Side chains at the interface of a minibinder and an ArsR-type protein

The target was an HTH arsR-type domain-containing protein, possibly represented here by a single domain. Its binding site was largely helical, with a hydrophobic surface bordered by charged residues and loops.

Target sequence: MIPSEWSGTSGIFVALGDEQRQRILLSFEPDERMHITQIVAASTLSRSAVNHHLKVLRDSGVLQSEKVGKEVYFWINKEVMQDALTKVLNYIDTQI

The binder was a 93-residue minibinder that met this site with two helices.

Starting sequence: PTEAELERRQEKLKIEGLMLMPLFVGESVQSFLAALERMKAGAKGPADAAEIEKRETKKFWRALRATLVRAMEMLKTPEGREELAAEFERAAQ

Predicted structure:
């Protein structure tokens, strides 16, 4: 069980704990911005399932998005994942 | 392999490492808590159980910290990324 002190970080752990969400993230090329149609095309999941997973990933901060005209583009936020690990290390330092 | 393909591989390994380390933390904490409960069940009394918990929890946090610091340092170089990926692969066996 992840300590409650990692509340923002725990959202990242939950988002990353699903195999399909991991596969979605690994389908991104480095620094790539992807529209949902591209993500669906690279996946075995339905568009509806992909939308659900993208919402979870975005709500956690692992993915960022921007609306450009009528299109929404997504990209990986590596800094958020690094920050989560830094927060774990900081918490540990308070405990030892 | 082309330079572009090598660079792409390195970025993917970095992303994999960043994804897998939080999962490793969660699994390690769960495994430790289960082990701790077993050790406390074998305790000679409440004072002994409290000492076991205090001692083992601190040892666990120190070990986890060392592992995470090392893993984050490994992600800074191509050689480290390759080695870290291999370690995760072996741990999944």
């Amino acid at each position: 069980m992840i300590p409650s002190e990692w509340s923002g970080t725990s959202g990242i752990f939950v988002a990353l704990g699903d195999e399909q969400r991991q596969r979605i993230l690994l389908s991104f090329e480095p620094d790539e911005r992807m529209h949902i149609t591209q993500i669906v095309a690279a996946s075995t999941l339905s568009r509806s399932a992909v939308n659900h997973h993208l919402k979870v990933l975005r709500d956690s901060g692992v993915l960022q998005s921007e609306k450009v005209g009528k299109e929404v583009y997504f990209w990986i936020n590596k800094e958020v994942m690094q920050d989560a690990l830094t927060k774990v290390l900081n918490y540990i330092d308070t405990q030892i | 392999p082309t330079e572009a393909e090598l660079e792409r591989r390195q970025e993917k390994l970095k992303i994999e490492g960043l994804m897998l380390m939080p999962l490793f933390v969660g699994e390690s904490v769960q495994s430790f808590l289960a082990a701790l409960e077993r050790m406390k069940a074998g305790a000679k009394g409440p004072a002994d159980a409290a000492e076991i918990e205090k001692r083992e929890t601190k040892k666990f946090w120190r070990a986890l910290r060392a592992t995470l610091v090392r893993a984050m340092e490994m992600l800074k170089t191509p050689e480290g990324r390759e080695e870290l990926a291999a370690e995760f692969e072996r741990a999944a066996q």

All structures and binding effects described here were predicted, and none was measured. Each mutant was made from the incumbent, the best design so far, and its mutations were carried forward only if it ranked higher.

The mutant combining R8H, L18E and V69N gave a large predicted loss of affinity. In the starting binder, Arg8 formed a salt bridge with target Glu29, Leu18 lay against target Lys78, Met81 and Gln82, and Val69 touched target Leu89. The mutant could not be placed reliably. Losing a charge pair and making two hydrophobic contacts polar could each have contributed.

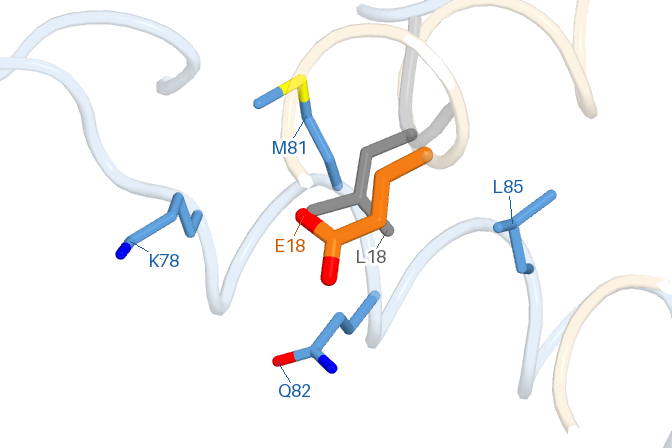
L18E laid onto the earlier pose near target Lys78, Met81 and Gln82, with the old side chain gray, the new one orange and target residues blue. In every panel, a dashed line is a polar contact in that particular model; the text counts only contacts that most of the models share.

Relative to the incumbent, I15W made a poorer predicted binder. Binder Ile15 rested on target Ile76 and Lys78, and tryptophan reached Glu29 and Pro30 as well. However, the binder shifted and its Arg8 lost the salt bridge, suggesting that the ring was too bulky to fit without displacing its neighbors.

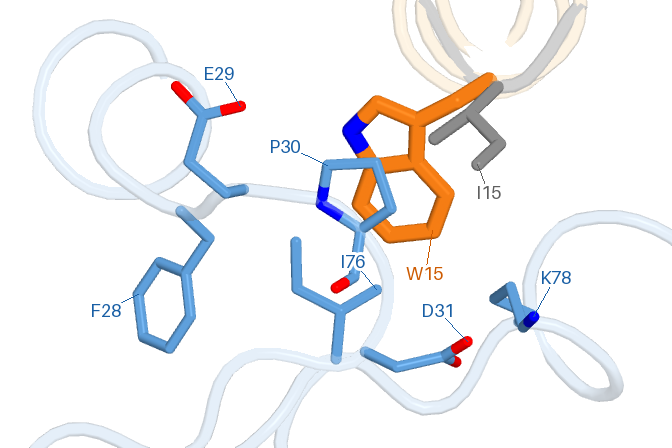
I15W near target Glu29, Pro30, Ile76 and Lys78, with the old binder laid onto the new pose.

The V25L mutant was expected to bind more weakly than the incumbent. Binder Val25 touched target Trp6 and Val88, whereas leucine kept only Val88. Binder Trp61 also lost target Tyr91 and Gln95, so the longer side chain may have disturbed nearby packing.

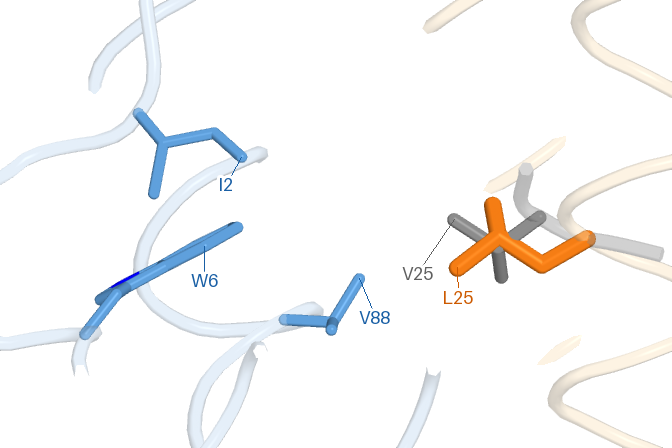
V25L beside target Ile2, Trp6 and Val88.

Q30F left predicted affinity about the same. Binder Gln30 had touched target Met1, while phenylalanine found no lasting partner. That contact with the end of the chain apparently mattered little.

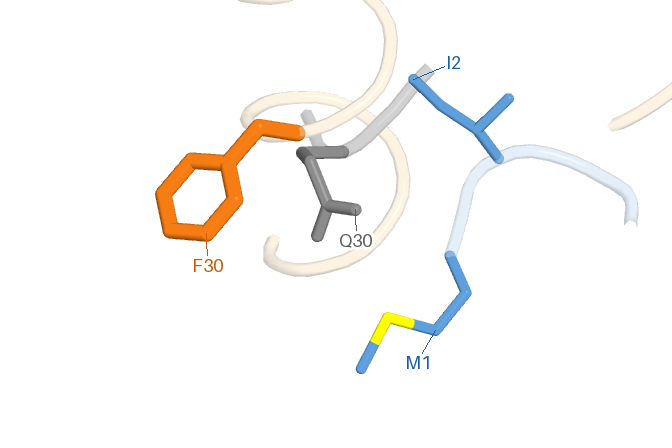
Q30F beside target Met1 and Ile2.

Compared with the incumbent, E16I with A41R made a poorer binder in the prediction. Binder Glu16 only grazed target Leu26, and isoleucine settled against it, while position 41 stayed out of contact. Elsewhere, binder Trp61 lost target Ile96 and binder Met72 lost target Leu85, perhaps outweighing the local gain. Neither mutation was tested alone.

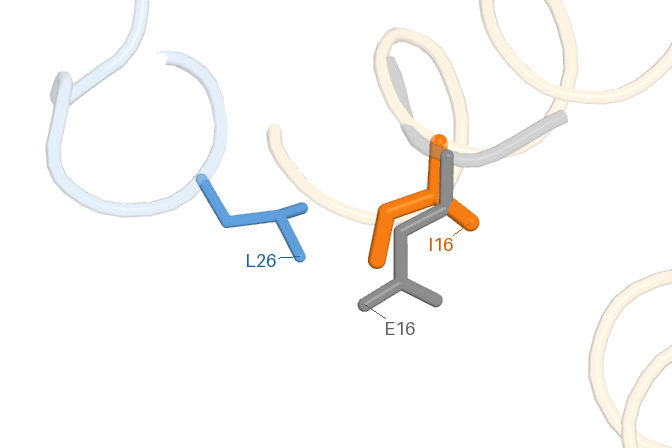
E16I beside target Leu26.

The W61K mutant was expected to bind far more weakly. Binder Trp61, on the second helix, had covered target Tyr91, Ile92, Gln95 and Ile96, and with lysine no dependable complex emerged. A charged group probably suited this mostly nonpolar patch badly.

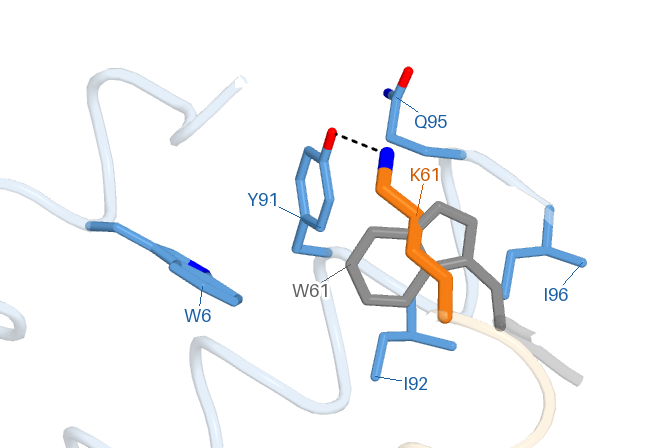
W61K near target Tyr91, Ile92, Gln95 and Ile96.

R62L brought no appreciable change in predicted affinity. Binder Arg62 and its leucine replacement both leaned on target Ile96, which suggested that this contact did not require a positive charge.

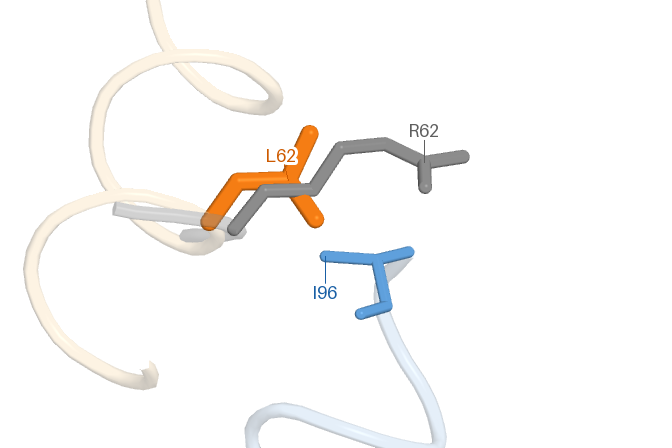
R62L beside target Ile96.

Relative to the incumbent, W61L made a better predicted binder, and it was carried forward. Leucine kept target Ile92 and Gln95 while giving up Tyr91 and Ile96. Meanwhile, binder Val29 gained target Ile2 and Trp6, and binder Gln30 formed a hydrogen bond to the backbone of target Ser7. A smaller side chain that, unlike lysine, remained hydrophobic may have let the target's N-terminal segment settle against the first helix.

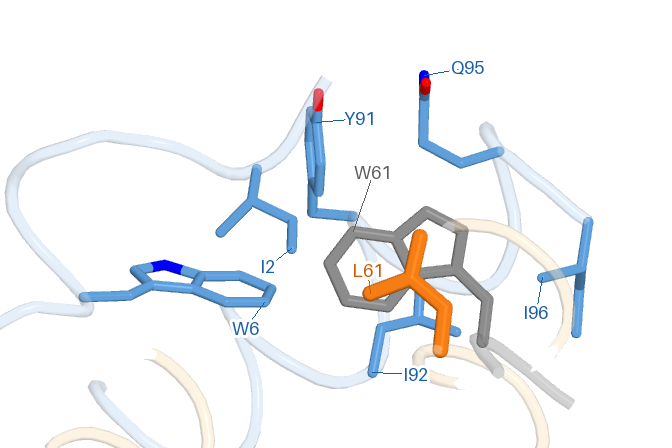
W61L near target Ile2, Trp6, Ile92 and Gln95.

The G26L mutant was expected to bind more weakly than this new incumbent. Binder Gly26 lay just within reach of target Trp6, Ser7 and Phe13, and leucine merely brushed Phe13 and Gly17. The hydrogen bond to target Ser7 disappeared, as did the contacts of binder Val29 and Phe32 with target Ile2. Glycine probably left room for that segment.

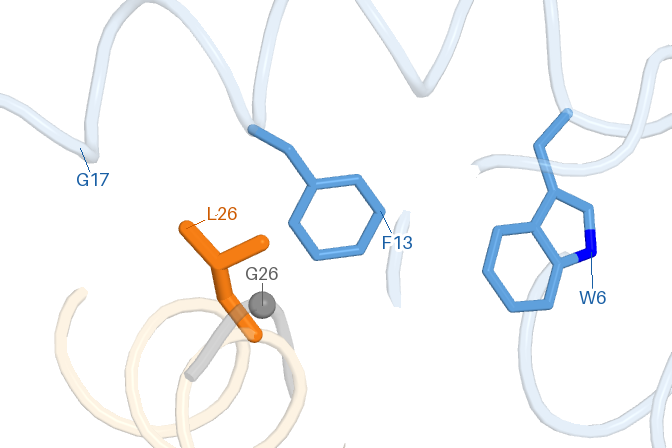
G26L near target Trp6, Phe13 and Gly17.

K58R led to a predicted loss of affinity. Lysine and arginine at this binder position both only skimmed target Gln95 and Ile96. The same contacts with target Ile2 and Ser7 were lost again, though nothing local explained why.

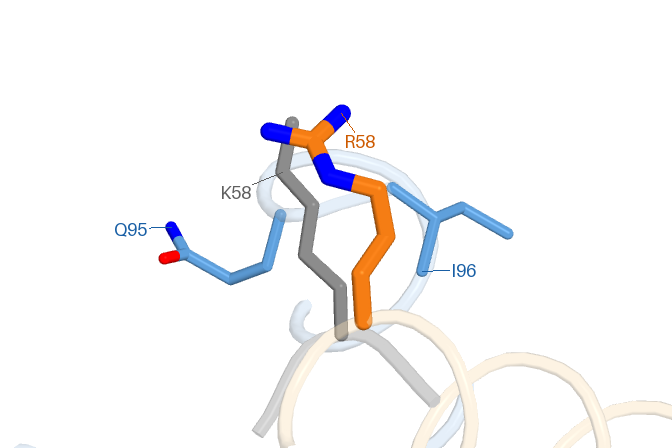
K58R beside target Gln95 and Ile96.

Against the incumbent, K12R, M19Q and R62D together made a far poorer predicted binder. Binder Lys12 had paired with target Glu29, Met19 had lain on target Leu25 and Leu26, and Arg62 on target Ile96. No reliable arrangement was found for the mutant. Polar groups facing hydrophobic partners were a plausible cause, but the three effects could not be separated.

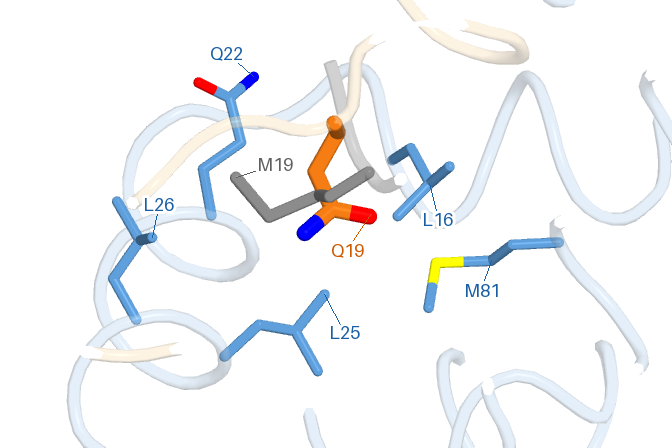
M19Q laid onto the earlier pose near target Leu16, Leu25 and Leu26.

The R62M mutant was expected to show weaker binding. Methionine preserved the contact with target Ile96, but binder Val29 lost target Ile2 and Trp6, and binder Gln30 lost its hydrogen bond. Since leucine had been tolerated here before W61L, removal of the charge was not a clear explanation.

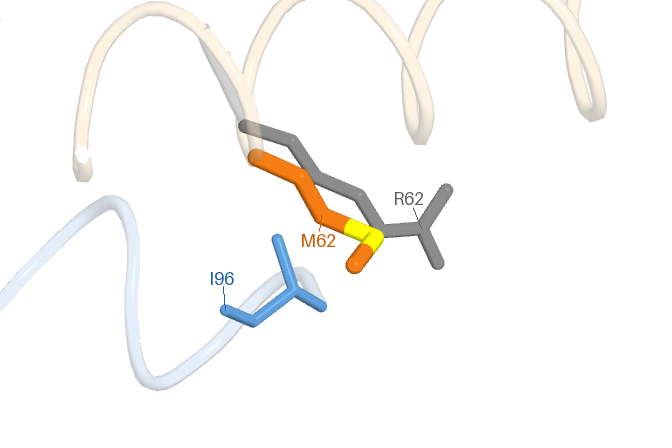
R62M beside target Ile96.

L18M produced a large predicted loss of affinity. Binder Leu18 touched target Gln82 in the incumbent, whereas methionine touched target Lys78 instead. Branched leucine may have fitted better than a flexible, unbranched chain, although this small exchange hardly accounted for the size of the loss.

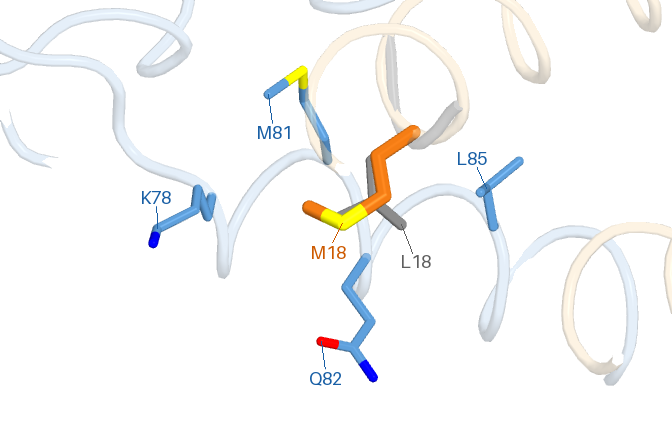
L18M near target Lys78, Met81, Gln82 and Leu85.

Relative to the incumbent, Q10S with M19I made a better predicted binder, and both were kept. Binder position 10 had no lasting contact before or after. Isoleucine at position 19 retained target Leu25 and Leu26 and added Met81, while binder Leu18 regained target Lys78 and binder Met72 regained target Leu85. Fuller hydrophobic packing was a possible reason, though neither mutation could be credited alone.

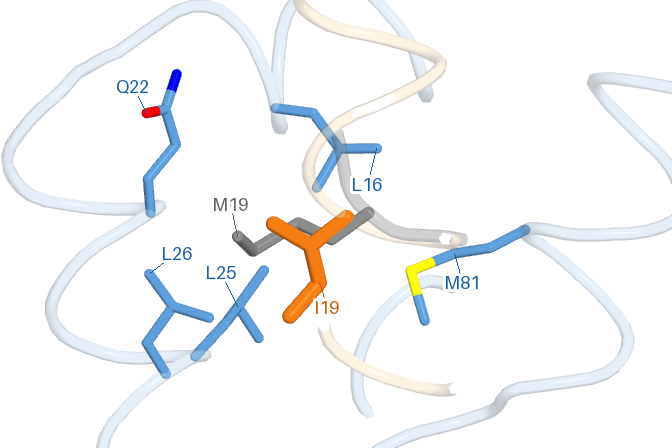
M19I near target Leu25, Leu26 and Met81.

The P22L mutant was expected to bind more strongly, and it became the incumbent. Binder Pro22 sat against target Phe13, Leu16 and Leu85, and leucine added Met81 to these. It probably filled the hydrophobic hollow better, and it may also have steadied the first helix, since proline lacks a backbone hydrogen bond donor. The gain came despite the loss of binder Arg8's salt bridge.

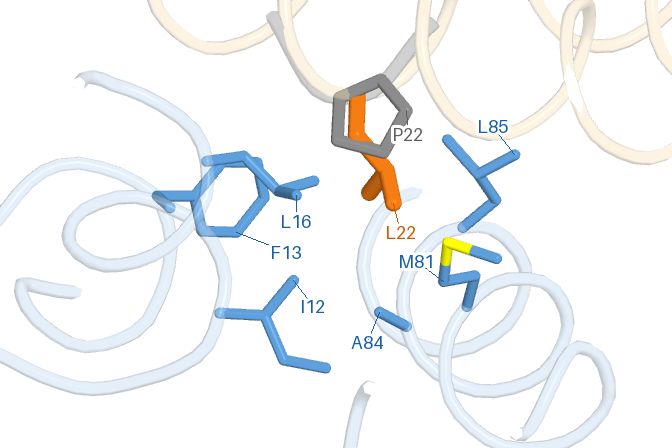
P22L among target Phe13, Leu16, Met81 and Leu85.

Combining L64Y, L68S and V69L caused a large predicted loss of affinity. Binder Leu64, Leu68 and Val69 had formed a nonpolar strip along target Val88, Leu89 and Ile92, and the mutant had no trustworthy placement. Crowding by the larger side chains or the loss of packing with small, polar serine could have been responsible.

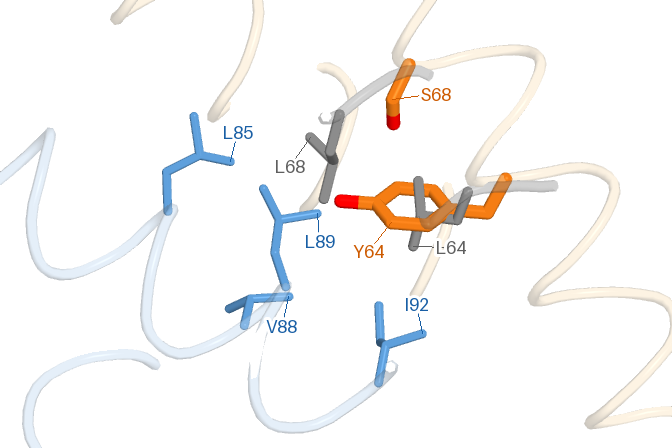
L68S and L64Y near target Leu85, Val88, Leu89 and Ile92.

Compared with the incumbent, E11M, L22H and L64A made a far poorer predicted binder. Methionine still touched target Pro30 and Lys78 but could not keep binder Glu11's salt bridge to the latter. Histidine formed a hydrogen bond to the backbone of target Met81, yet placed a polar ring among hydrophobic residues. Alanine scarcely reached target Ile92, the partner of binder Leu64. Any of these could have been costly.

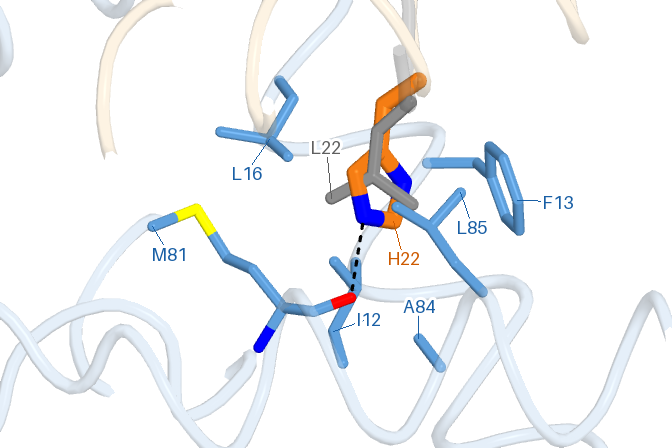
L22H among target Phe13, Leu16, Met81 and Leu85.

The mutant carrying I19M, L23V and A47E was expected to bind more strongly, and it replaced the incumbent. Binder Ile19 had by then been touching only target Met81, whereas the restored methionine reached target Leu16, Gln22, Leu25 and Leu26. Binder Val23 kept target Leu16 and Gln22, position 47 remained out of contact, and binder Leu22 gained target Ala84. The best side chain at position 19 may therefore have depended on its neighbors, though no mutation was isolated.

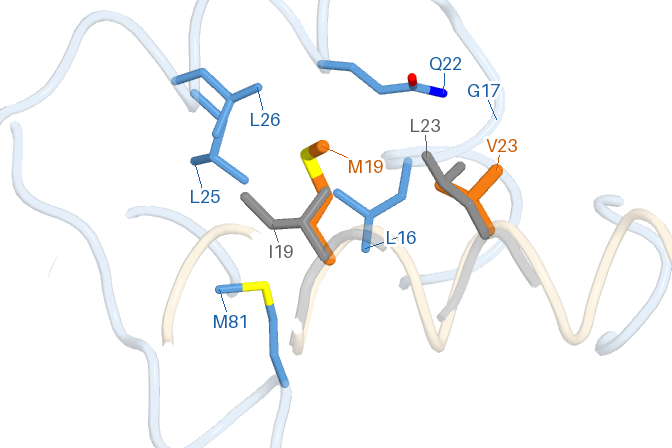
I19M and L23V near target Leu16, Gln22, Leu25 and Leu26.

K58H left predicted affinity about level, so the incumbent stayed. Binder Lys58 had only skimmed target Gln95 and Ile96, while histidine formed a hydrogen bond to the Gln95 backbone. At the edge of an interface, such a bond may do little more than replace one to water.

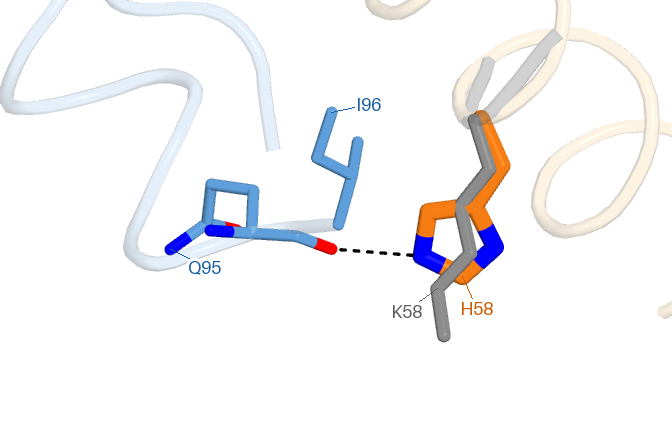
K58H beside target Gln95 and Ile96.

The best design overall differed from the start by Q10S, P22L, L23V, A47E and W61L. It ranked far above the start in predicted binding, and its interface was modelled with confidence.

Final sequence: PTEAELERRSEKLKIEGLMLMLVFVGESVQSFLAALERMKAGAKGPEDAAEIEKRETKKFLRALRATLVRAMEMLKTPEGREELAAEFERAAQ

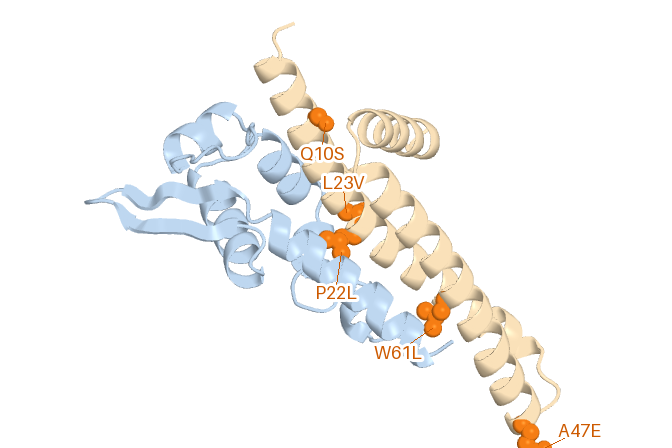
The final complex, with the target pale blue, the binder pale orange and side chains that differ from the start as orange spheres.

The predictions favored a hydrophobic center on the binder's first helix. Leucine at position 22 faced target Phe13, Leu16, Met81 and Leu85, supported by methionine or isoleucine at 19, depending on context, and valine or leucine at 23. Shape mattered too, since binder Ile15, Leu18, Val25 and Gly26 each outranked another nonpolar residue. At the rim, the best design paired binder Glu11, Lys12 and Arg65 with target Lys78, Glu29 and Asp93, respectively.

On the second helix, the predictions favored leucine at 61 over tryptophan and especially lysine. They also supported keeping binder Leu64, Leu68 and Val69 against target Leu89 and Ile92, although these were only changed in combinations. The changes to avoid were polar or charged groups on the hydrophobic face, extra bulk at binder positions 15, 25 and 26, and substitutions that loosened the modelled hold on target Ile2, Trp6 and Ser7.